Tuning an antibody against an ArsR family regulator

The target is an ArsR family transcriptional regulator from Anaerolineales, possibly just one domain of it.

Target sequence: MTQIQNEYTTSAVVFQLLAHPYRLQILDELRRGDACVCHLQAVLGRTQAYVSQQLRILREADVVIDEKDGLNVYYRIVNPHILQLMEVLMGQAKPSRSVPACPCPRCTEEEVCCN

Starting antibody Fv, numbered sequentially along each chain: VH: EVQLVQSGAEVKKPGASVKVSCKASGYTLHDHFSYWVRQAPGQGLEWIGEIDAHNGYTNFNEKFKSRATLTVDTSTSTAYLELSSLRSEDTAVYYCAREDGFAYWGQGTLVTVSS VL: DIQMTQSPSSLSASVGDRVTITCKASQNVGNLLAWFQQKPGKAPKGLIRSASILESGVPSRFSGSGSGTDFTLTISSLQPEDFATYYCQQFMFDPITFGQGTKVEIK

Backbone model:
């Protein structure tokens, strides 16, 4: 009973994290390549505070990690179950796309992200 | 059809509080941020803050942070702005909007602060 | 705070004219700029998000361009219903800030 309940509770949390359109869009972008908040803002058309809050939810659930690279912070998916579920639901990750006017180093070099 | 319907005009004395309601229909409030803006007579637009209806997370313009409270009641699909310690310069039309597209705004609520 | 400066503050134009309004941000805001229309006594109405994306139901005579610090709203052929005040808004940085507005009046 208790161990089975813990397995269902853990799995339900994963699905609850995915049951959010903007979190799905963030995860879809991150599975194409690491990205900064500025990149994700440009993709979502949302405020810095909104995107940062969604990333905090994902980080606290151990779905993503942040990595500091100079003055910029980049996010990466580290939960393999999330990657597998996204592939089932959304198909293979599409190639990285350019984002409008993102000045961060990785976006100017590889069209991947901004700060 | 998406609609945002705000509570009626209010007349308040300096030092009082006001609570403006914004009832949403035609969408699930839980899935969106509520965005609050005001406009003093003959003046431009001023952002007050935003709230994520999903988890109650808020972000405020520092100008209002000490006096403003944003809440959501998902059971009634209603967002609320409460502004305390009112001053005459708080006389304005207060608007709610759906942050994710900026396309849908409430009709506005005139709050008049006078002695 | 990011200061948004619109030019001109007001203009007079005739039906059929091409109207351009500019918005300059004090810092690079990427494409995270929106345009709004407001008629007297009415709520603002979103026209363009992310610098150039037309909101649903907005006539194709409206267009937006620019990125970084310099942005333009264009009305290709002004119609009677387009006489209003127009605002730009940046949402890259907190606090979200608006331009001071551009009033478009009938000539």
């Amino acid at each position: 009973m208790t161990q089975i309940q813990n397995e269902y509770t853990t799995s339900a949390v994963v699905f609850q994290l995915l049951a959010h359109p903007y979190r799905l869009q963030i995860l879809d972008e991150l599975r194409r390549g690491d990205a900064c908040v500025c990149h994700l803002q440009a993709v979502l058309g949302r405020t810095q505070a909104y995107v940062s809050q969604q990333l905090r939810i994902l980080r606290e659930a151990d779905v993503v990690i942040d990595e500091k690279d100079g003055l910029n912070v980049y996010y990466r998916i580290v939960n393999p179950h999330i990657l597998q579920l996204m592939e089932v639901l959304m198909g293979q990750a599409k190639p990285s796309r350019s984002v409008p006017a993102c000045p961060c180093p990785r976006c100017t070099e590889e069209e991947v992200c901004c700060n | 059809e998406v609609q945002l319907v705000q509570s009626g005009a209010e007349v308040k004395k300096p030092g009082a509080s006001v609570k403006v309601s914004c009832k949403a229909s035609g969408y699930t409030l839980h899935d969106h941020f509520s965005y609050w803006v005001r406009q003093a007579p003959g003046q431009g637009l001023e952002w007050i803050g935003e709230i994520d209806a999903h988890n109650g997370y808020t972000n405020f313009n520092e100008k209002f942070k000490s006096r403003a409270t944003l809440t959501v009641d998902t059971s009634t699909s209603t967002a609320y702005l409460e502004l305390s310690s009112l001053r005459s310069e708080d006389t304005a039309v207060y608007y709610c909007a759906r942050e994710d597209g900026f396309a849908y705004w409430g009709q506005g609520t005139l709050v008049t602060v006078s002695s | 705070d990011i200061q948004m400066t619109q030019s001109p503050s007001s203009l007079s134009a005739s039906v059929g004219d091409r109207v351009t309004i500019t918005c300059k941000a004090s810092q690079n805001v990427g494409n995270l700029l929106a345009w709004f229309q407001q008629k007297p006594g009415k709520a603002p109405k979103g026209l363009i998000r992310s610098a150039s994306i037309l909101e649903s139901g907005v006539p194709s005579r409206f267009s937006g361009s620019g990125s970084g610090t310099d942005f333009t709203l264009t009305i290709s052929s002004l119609q009677p219903e387009d006489f209003a005040t127009y605002y730009c808004q940046q949402f890259m940085f907190d606090p979200i800030t608006f331009g001071q507005g551009t009033k478009v009046e009938i000539k």

All structures and binding effects here are model predictions, and experiments might show something different.

What do light-chain N31->R and L32->F, both in CDR-L1, do to the starting design?

Result: A large predicted loss. Originally, light-chain N31 rests against target P100 and light-chain L32 against target Q41. The candidate cannot be placed reliably on the target. The larger side chains may crowd this patch, but their effects cannot be separated.

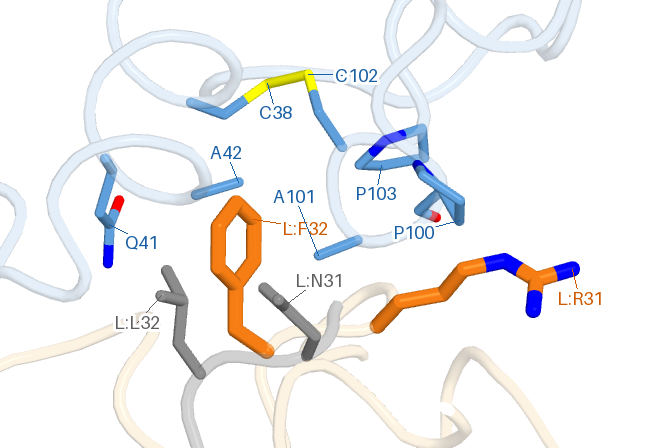
Light-chain N31->R and L32->F near target Q41 and P100, with old side chains gray, new ones orange and target residues blue. Only one of the repeated predictions is pictured each time, with dashes for its possible hydrogen bonds; the text counts only contacts that most of the models share.

How about light-chain S50->P in CDR-L2 with D94->R in CDR-L3?

Result: This candidate is predicted to bind much worse. The original residues only graze target G45 and Q48, respectively, and the candidate has no dependable pose. Proline restricts the backbone and arginine reverses a charge, so either could matter more than those faint contacts suggest.

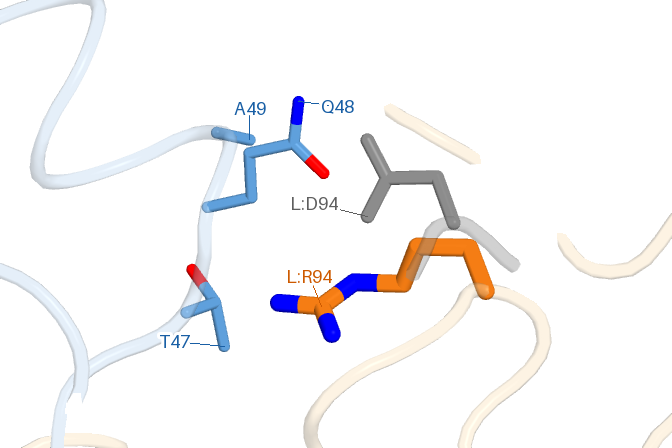
Light-chain D94->R with target T47, Q48 and A49.

What follows from light-chain N31->M with M92->T in CDR-L3?

Result: A predicted loss. Besides replacing the residue next to target P100, this removes a methionine that lies against target C38 and hydrogen-bonds to target Q41 through its backbone. Threonine may be too short to reach, though the new pose is too uncertain to tell.

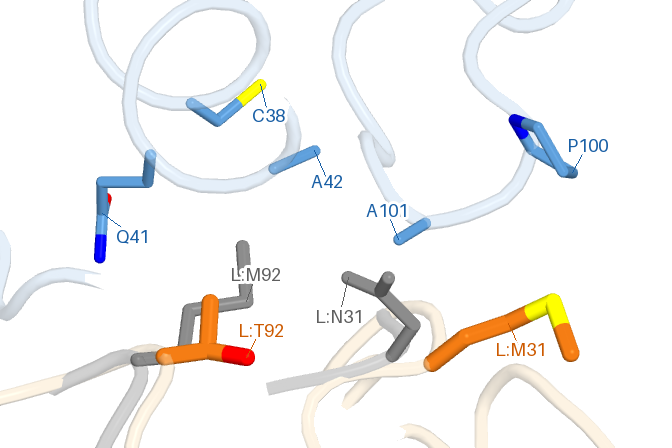
Light-chain N31->M and M92->T with target C38, Q41 and P100.

What does heavy-chain E99->D do in CDR-H3?

Result: The candidate is predicted to bind worse. The glutamate forms a salt bridge with target R46, while the aspartate version finds no convincing pose. The charge is unchanged but the side chain is one carbon shorter, which suggests that reach matters. The starting design remains the current lead.

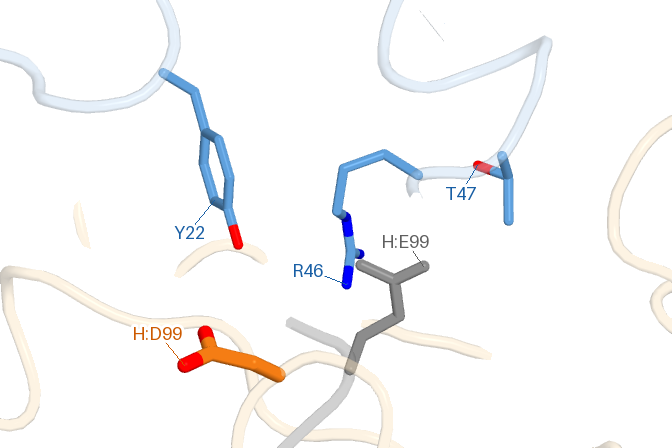
Heavy-chain E99->D with target Y22, R46 and T47.

What comes of light-chain G30->A in CDR-L1?

Result: A large predicted gain, making this the current lead. Glycine only brushes target A101, whereas alanine settles against target C102. Nearby, light-chain N28 and N31 gain hydrogen bonds to the backbones of target A101 and A42, respectively, and light-chain L32 meets target A42. Alanine adds a methyl group and is less flexible than glycine, so it plausibly steadies the whole loop against the target.

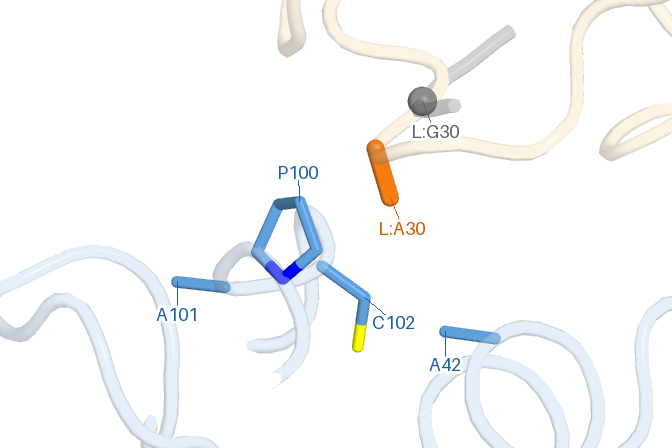
Light-chain G30->A with target A42, A101 and C102.

How does the current lead respond to heavy-chain H54->Y in CDR-H2 with light-chain M92->F?

Result: It is predicted to bind much worse. The tyrosine reaches target I57, where histidine had no lasting contact. The phenylalanine keeps the backbone bond to target Q41 and contact with P103, but trades target C102 for C38 and closer contact with Q41. The new hydrogen bonds from light-chain N28 and N31 disappear, as does the contact of light-chain S67 with target P100. A disturbed CDR-L1 may outweigh the added contacts.

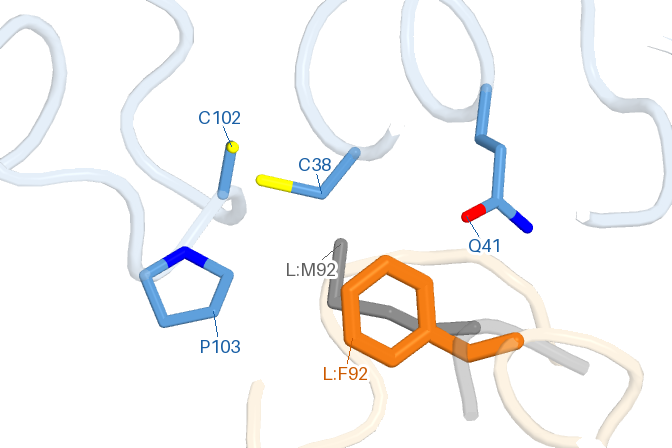
Light-chain M92->F with target C38, Q41, C102 and P103.

And heavy-chain D100->P in CDR-H3 with light-chain M92->F?

Result: Another large predicted loss. Proline sits against target R46 and T47, where aspartate only skimmed R46. The phenylalanine meets target C38 and Q41 but gives up C102 and P103. Light-chain F91 also loses its backbone bond to target Q41, and heavy-chain F33 leaves target Q53. Either mutation could be responsible.

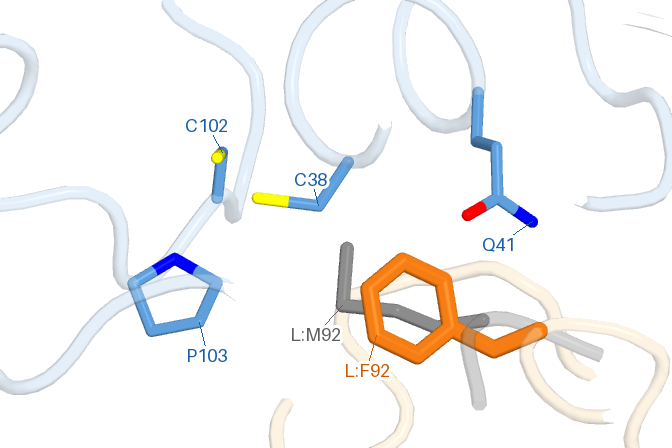
Light-chain M92->F beside target C38, Q41, C102 and P103.

What happens with heavy-chain N55->D in CDR-H2?

Result: A predicted loss. Asparagine hydrogen-bonds to target Q53, but aspartate bonds to target H20 instead, and the pose shifts. Heavy-chain F33 and Y35 gain contacts with target R46, and heavy-chain D52 bonds to target Y50. In exchange, heavy-chain F33 leaves target A49 and Q53, and light-chain N28 loses its bond to target A101. In this setting, the new arrangement apparently does not repay what it costs.

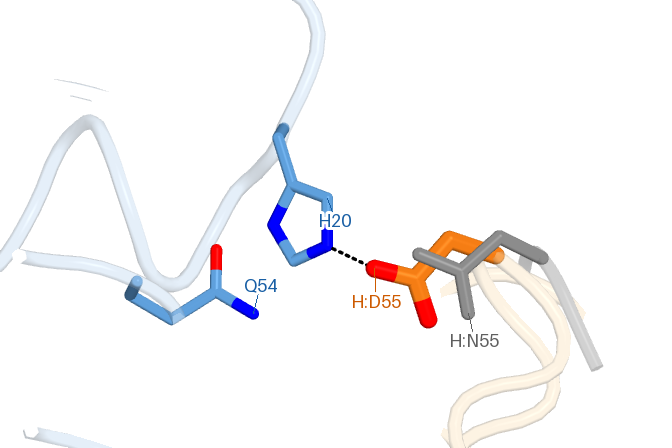
Heavy-chain N55->D with target H20 and Q54, the old binder laid onto the new pose.

What about heavy-chain D100->Y?

Result: The predicted loss is large. Aspartate makes only glancing contact with target R46, yet with tyrosine no trustworthy pose emerges. The proline candidate also fared badly, so the acid may support the loop or complement the arginine's charge, though the contacts do not establish this.

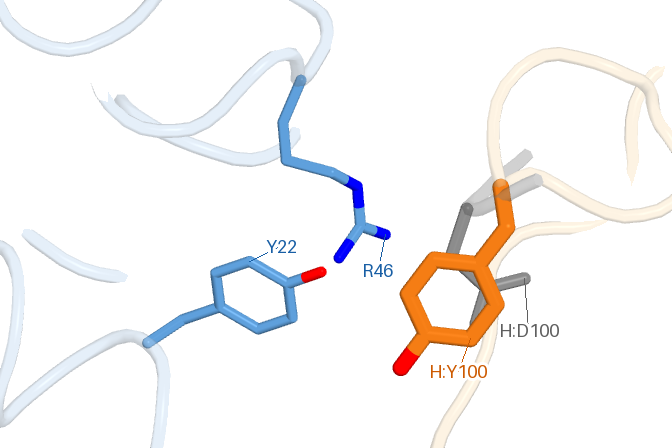
Heavy-chain D100->Y with target Y22 and R46, the variant laid onto the earlier design's pose.

How does heavy-chain N55->K fare?

Result: It is predicted to bind worse. The hydrogen bond to target Q53 goes, and lysine merely brushes target Q53 and I57. Aspartate gives up the same bond, which suggests that it is worth keeping in this pose.

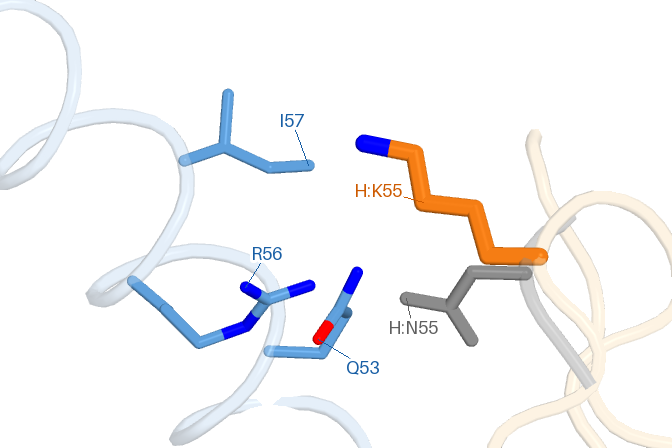
Heavy-chain N55->K with target Q53, R56 and I57.

What is the effect of heavy-chain A53->P in CDR-H2 with light-chain M92->F?

Result: A large predicted loss. Neither alanine nor proline holds a contact with the target. The phenylalanine again exchanges target C102 for C38 and Q41, while light-chain N31 loses target A42 and light-chain S67 loses target P100. The ring may displace CDR-L1, although proline could also contribute. The current lead still carries only light-chain G30->A.

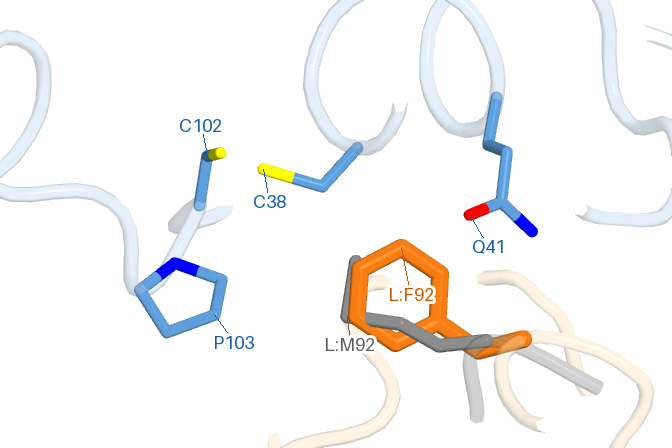
Light-chain M92->F among target C38, Q41, C102 and P103.

What do heavy-chain D52->Y and H54->Y do together in CDR-H2?

Result: This candidate is predicted to bind better and becomes the current lead. Heavy-chain D52 hardly reached target Q53, but its replacement lies against that residue and hydrogen-bonds to target Q54. Heavy-chain Y54 adds contact with target I57. Elsewhere, heavy-chain D31 bonds to target H20 and heavy-chain E99 meets target Y50. Tyrosine offers a broad ring and a polar tip, which seem to suit this partly polar helix. The credit belongs to the pair, since neither is tested alone.

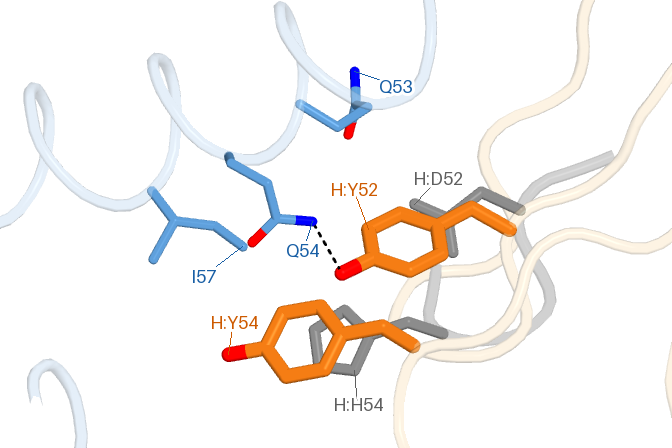
Heavy-chain D52->Y and H54->Y with target Q53, Q54 and I57.

Where do heavy-chain Y35->M in CDR-H1 and Y57->W in CDR-H2 take the design?

Result: Predicted binding is essentially unchanged, and the current lead stays. Methionine gives up the tyrosine's contact and hydrogen bond with target T47, while tryptophan keeps target Q53 and adds A49. Heavy-chain D100 gains contact with target R46 as heavy-chain E99 withdraws from R46 and Y50. The gains and losses may simply cancel.

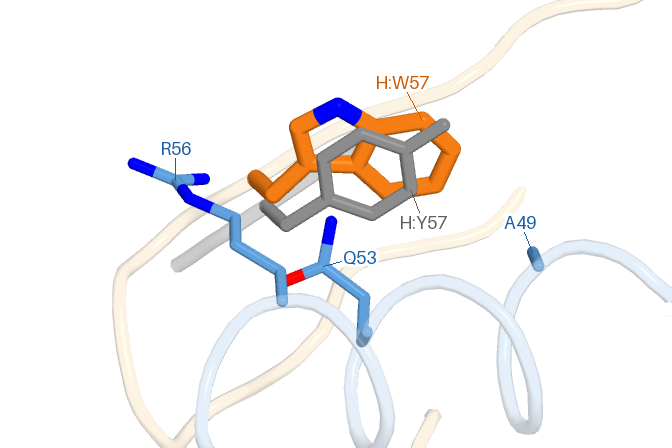
Heavy-chain Y57->W with target A49, Q53 and R56.

What does light-chain M92->F do by itself?

Result: A predicted loss. Both side chains touch target C38 and P103, and the backbone bond to target Q41 persists. The ring even adds contact with Q41, so the contacts do not explain the outcome. Flexible methionine may fit this pose more comfortably.

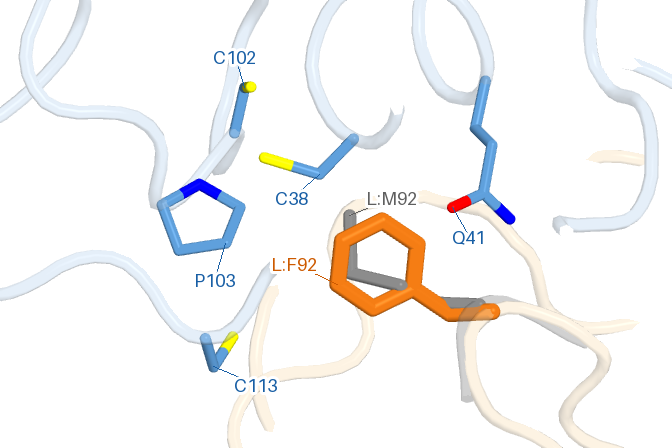
Light-chain M92->F with target C38, Q41, P103 and C113.

How do light-chain N28->R and L32->G in CDR-L1 turn out?

Result: The candidate is predicted to bind worse. Arginine loses the asparagine's bond to the backbone of target A101 and only grazes target P103. Glycine abandons the leucine's contacts with target Q41, A42 and G45, and light-chain M92 moves from target P103 toward Q41. Both mutations remove an apparent anchor, so either may account for the decline.

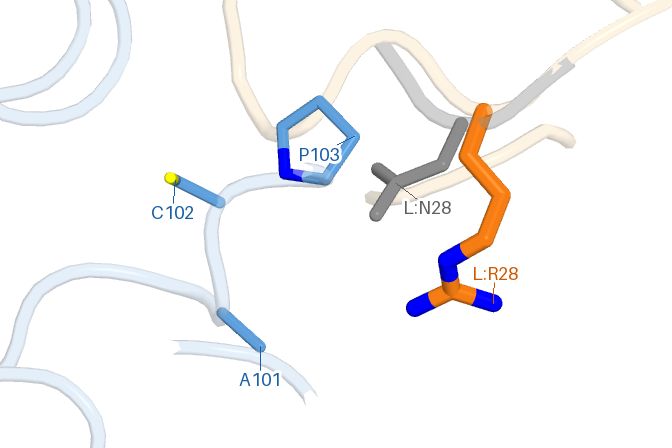
Light-chain N28->R with target A101, C102 and P103.

What happens when heavy-chain N55->D is combined with light-chain M92->F?

Result: A predicted gain, and this becomes the current lead. The pose shifts, and the aspartate exchanges the bond to target Q53 for bonds to target H20 and Y50. The phenylalanine leaves target P103, lies against C38 and Q41, keeps its backbone bond to Q41 and adds a backbone-to-backbone bond with target Q48. Heavy-chain F33 moves from target A49 to Y22 and R46, heavy-chain Y35 switches its bond from target T47 to R46, and heavy-chain D31 releases target H20.

Each mutation gave a predicted loss alone, although the aspartate was tested before the CDR-H2 tyrosines arrived. One reading is that the aspartate encourages a shifted pose in which the phenylalanine fits.

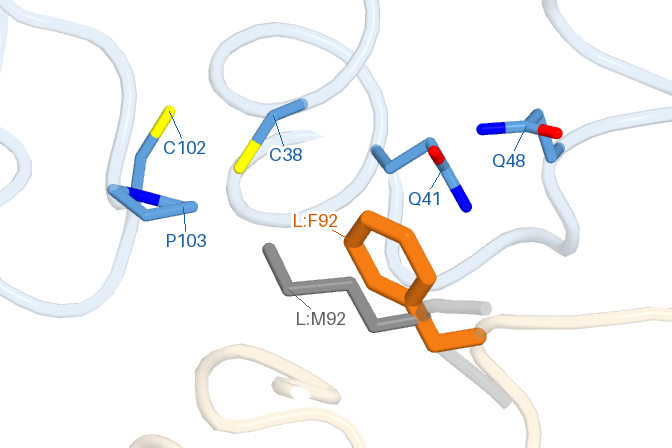
Light-chain M92->F with target C38, Q41, Q48 and P103.

This last candidate is the best overall and is predicted to bind much better than the start. It carries heavy-chain D52->Y, H54->Y and N55->D, with light-chain G30->A and M92->F.

Final sequences: VH: EVQLVQSGAEVKKPGASVKVSCKASGYTLHDHFSYWVRQAPGQGLEWIGEIYAYDGYTNFNEKFKSRATLTVDTSTSTAYLELSSLRSEDTAVYYCAREDGFAYWGQGTLVTVSS VL: DIQMTQSPSSLSASVGDRVTITCKASQNVANLLAWFQQKPGKAPKGLIRSASILESGVPSRFSGSGSGTDFTLTISSLQPEDFATYYCQQFFFDPITFGQGTKVEIK

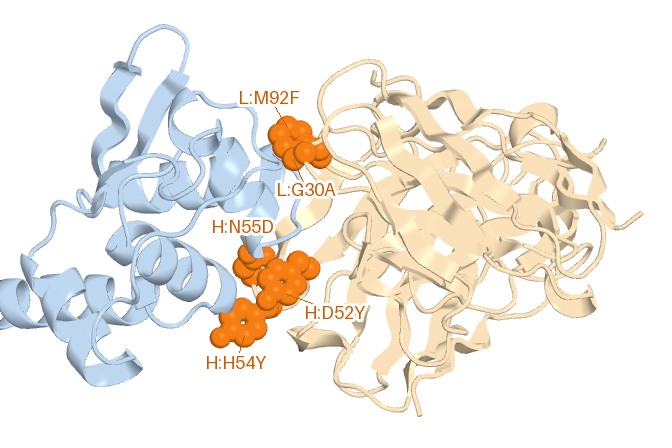
The whole final complex, with the target pale blue, the binder pale orange and side chains that differ from the start as orange spheres.

So what does this target want from a binder? On the heavy-chain side, the predictions favor aromatic rings supported by hydrogen bonds. Heavy-chain F33, Y52 and Y57 gather around target Y50, with the first two also covering target Y22. Heavy-chain Y54 lies against target H20 and P21 and bonds to the backbone of target A19. The small acid at heavy-chain 55 bonds to target H20 and Y50, while the hydroxyl-bearing heavy-chain Y35 bonds to target R46.

On the light-chain side, they favor alanine over glycine at position 30, which joins N31 and S67 against target A101. Nonpolar light-chain L32, F91 and F92 together cover target C38, Q41 and G45, and the backbone at light-chain 92 bonds to target Q41 and Q48. Light-chain D94 hydrogen-bonds to target T47 and the backbone of A49, with light-chain F93 and I96 resting against target Q48 and T47, respectively.

The predictions argue against shortening heavy-chain E99, replacing heavy-chain D100, or putting lysine at heavy-chain 55. Prolines, new arginines and changes at light-chain 31 or 32 also warrant caution, though they appear only in paired mutations. Heavy-chain D55 and light-chain F92 are favored only together, in a design that already has the CDR-H2 tyrosines.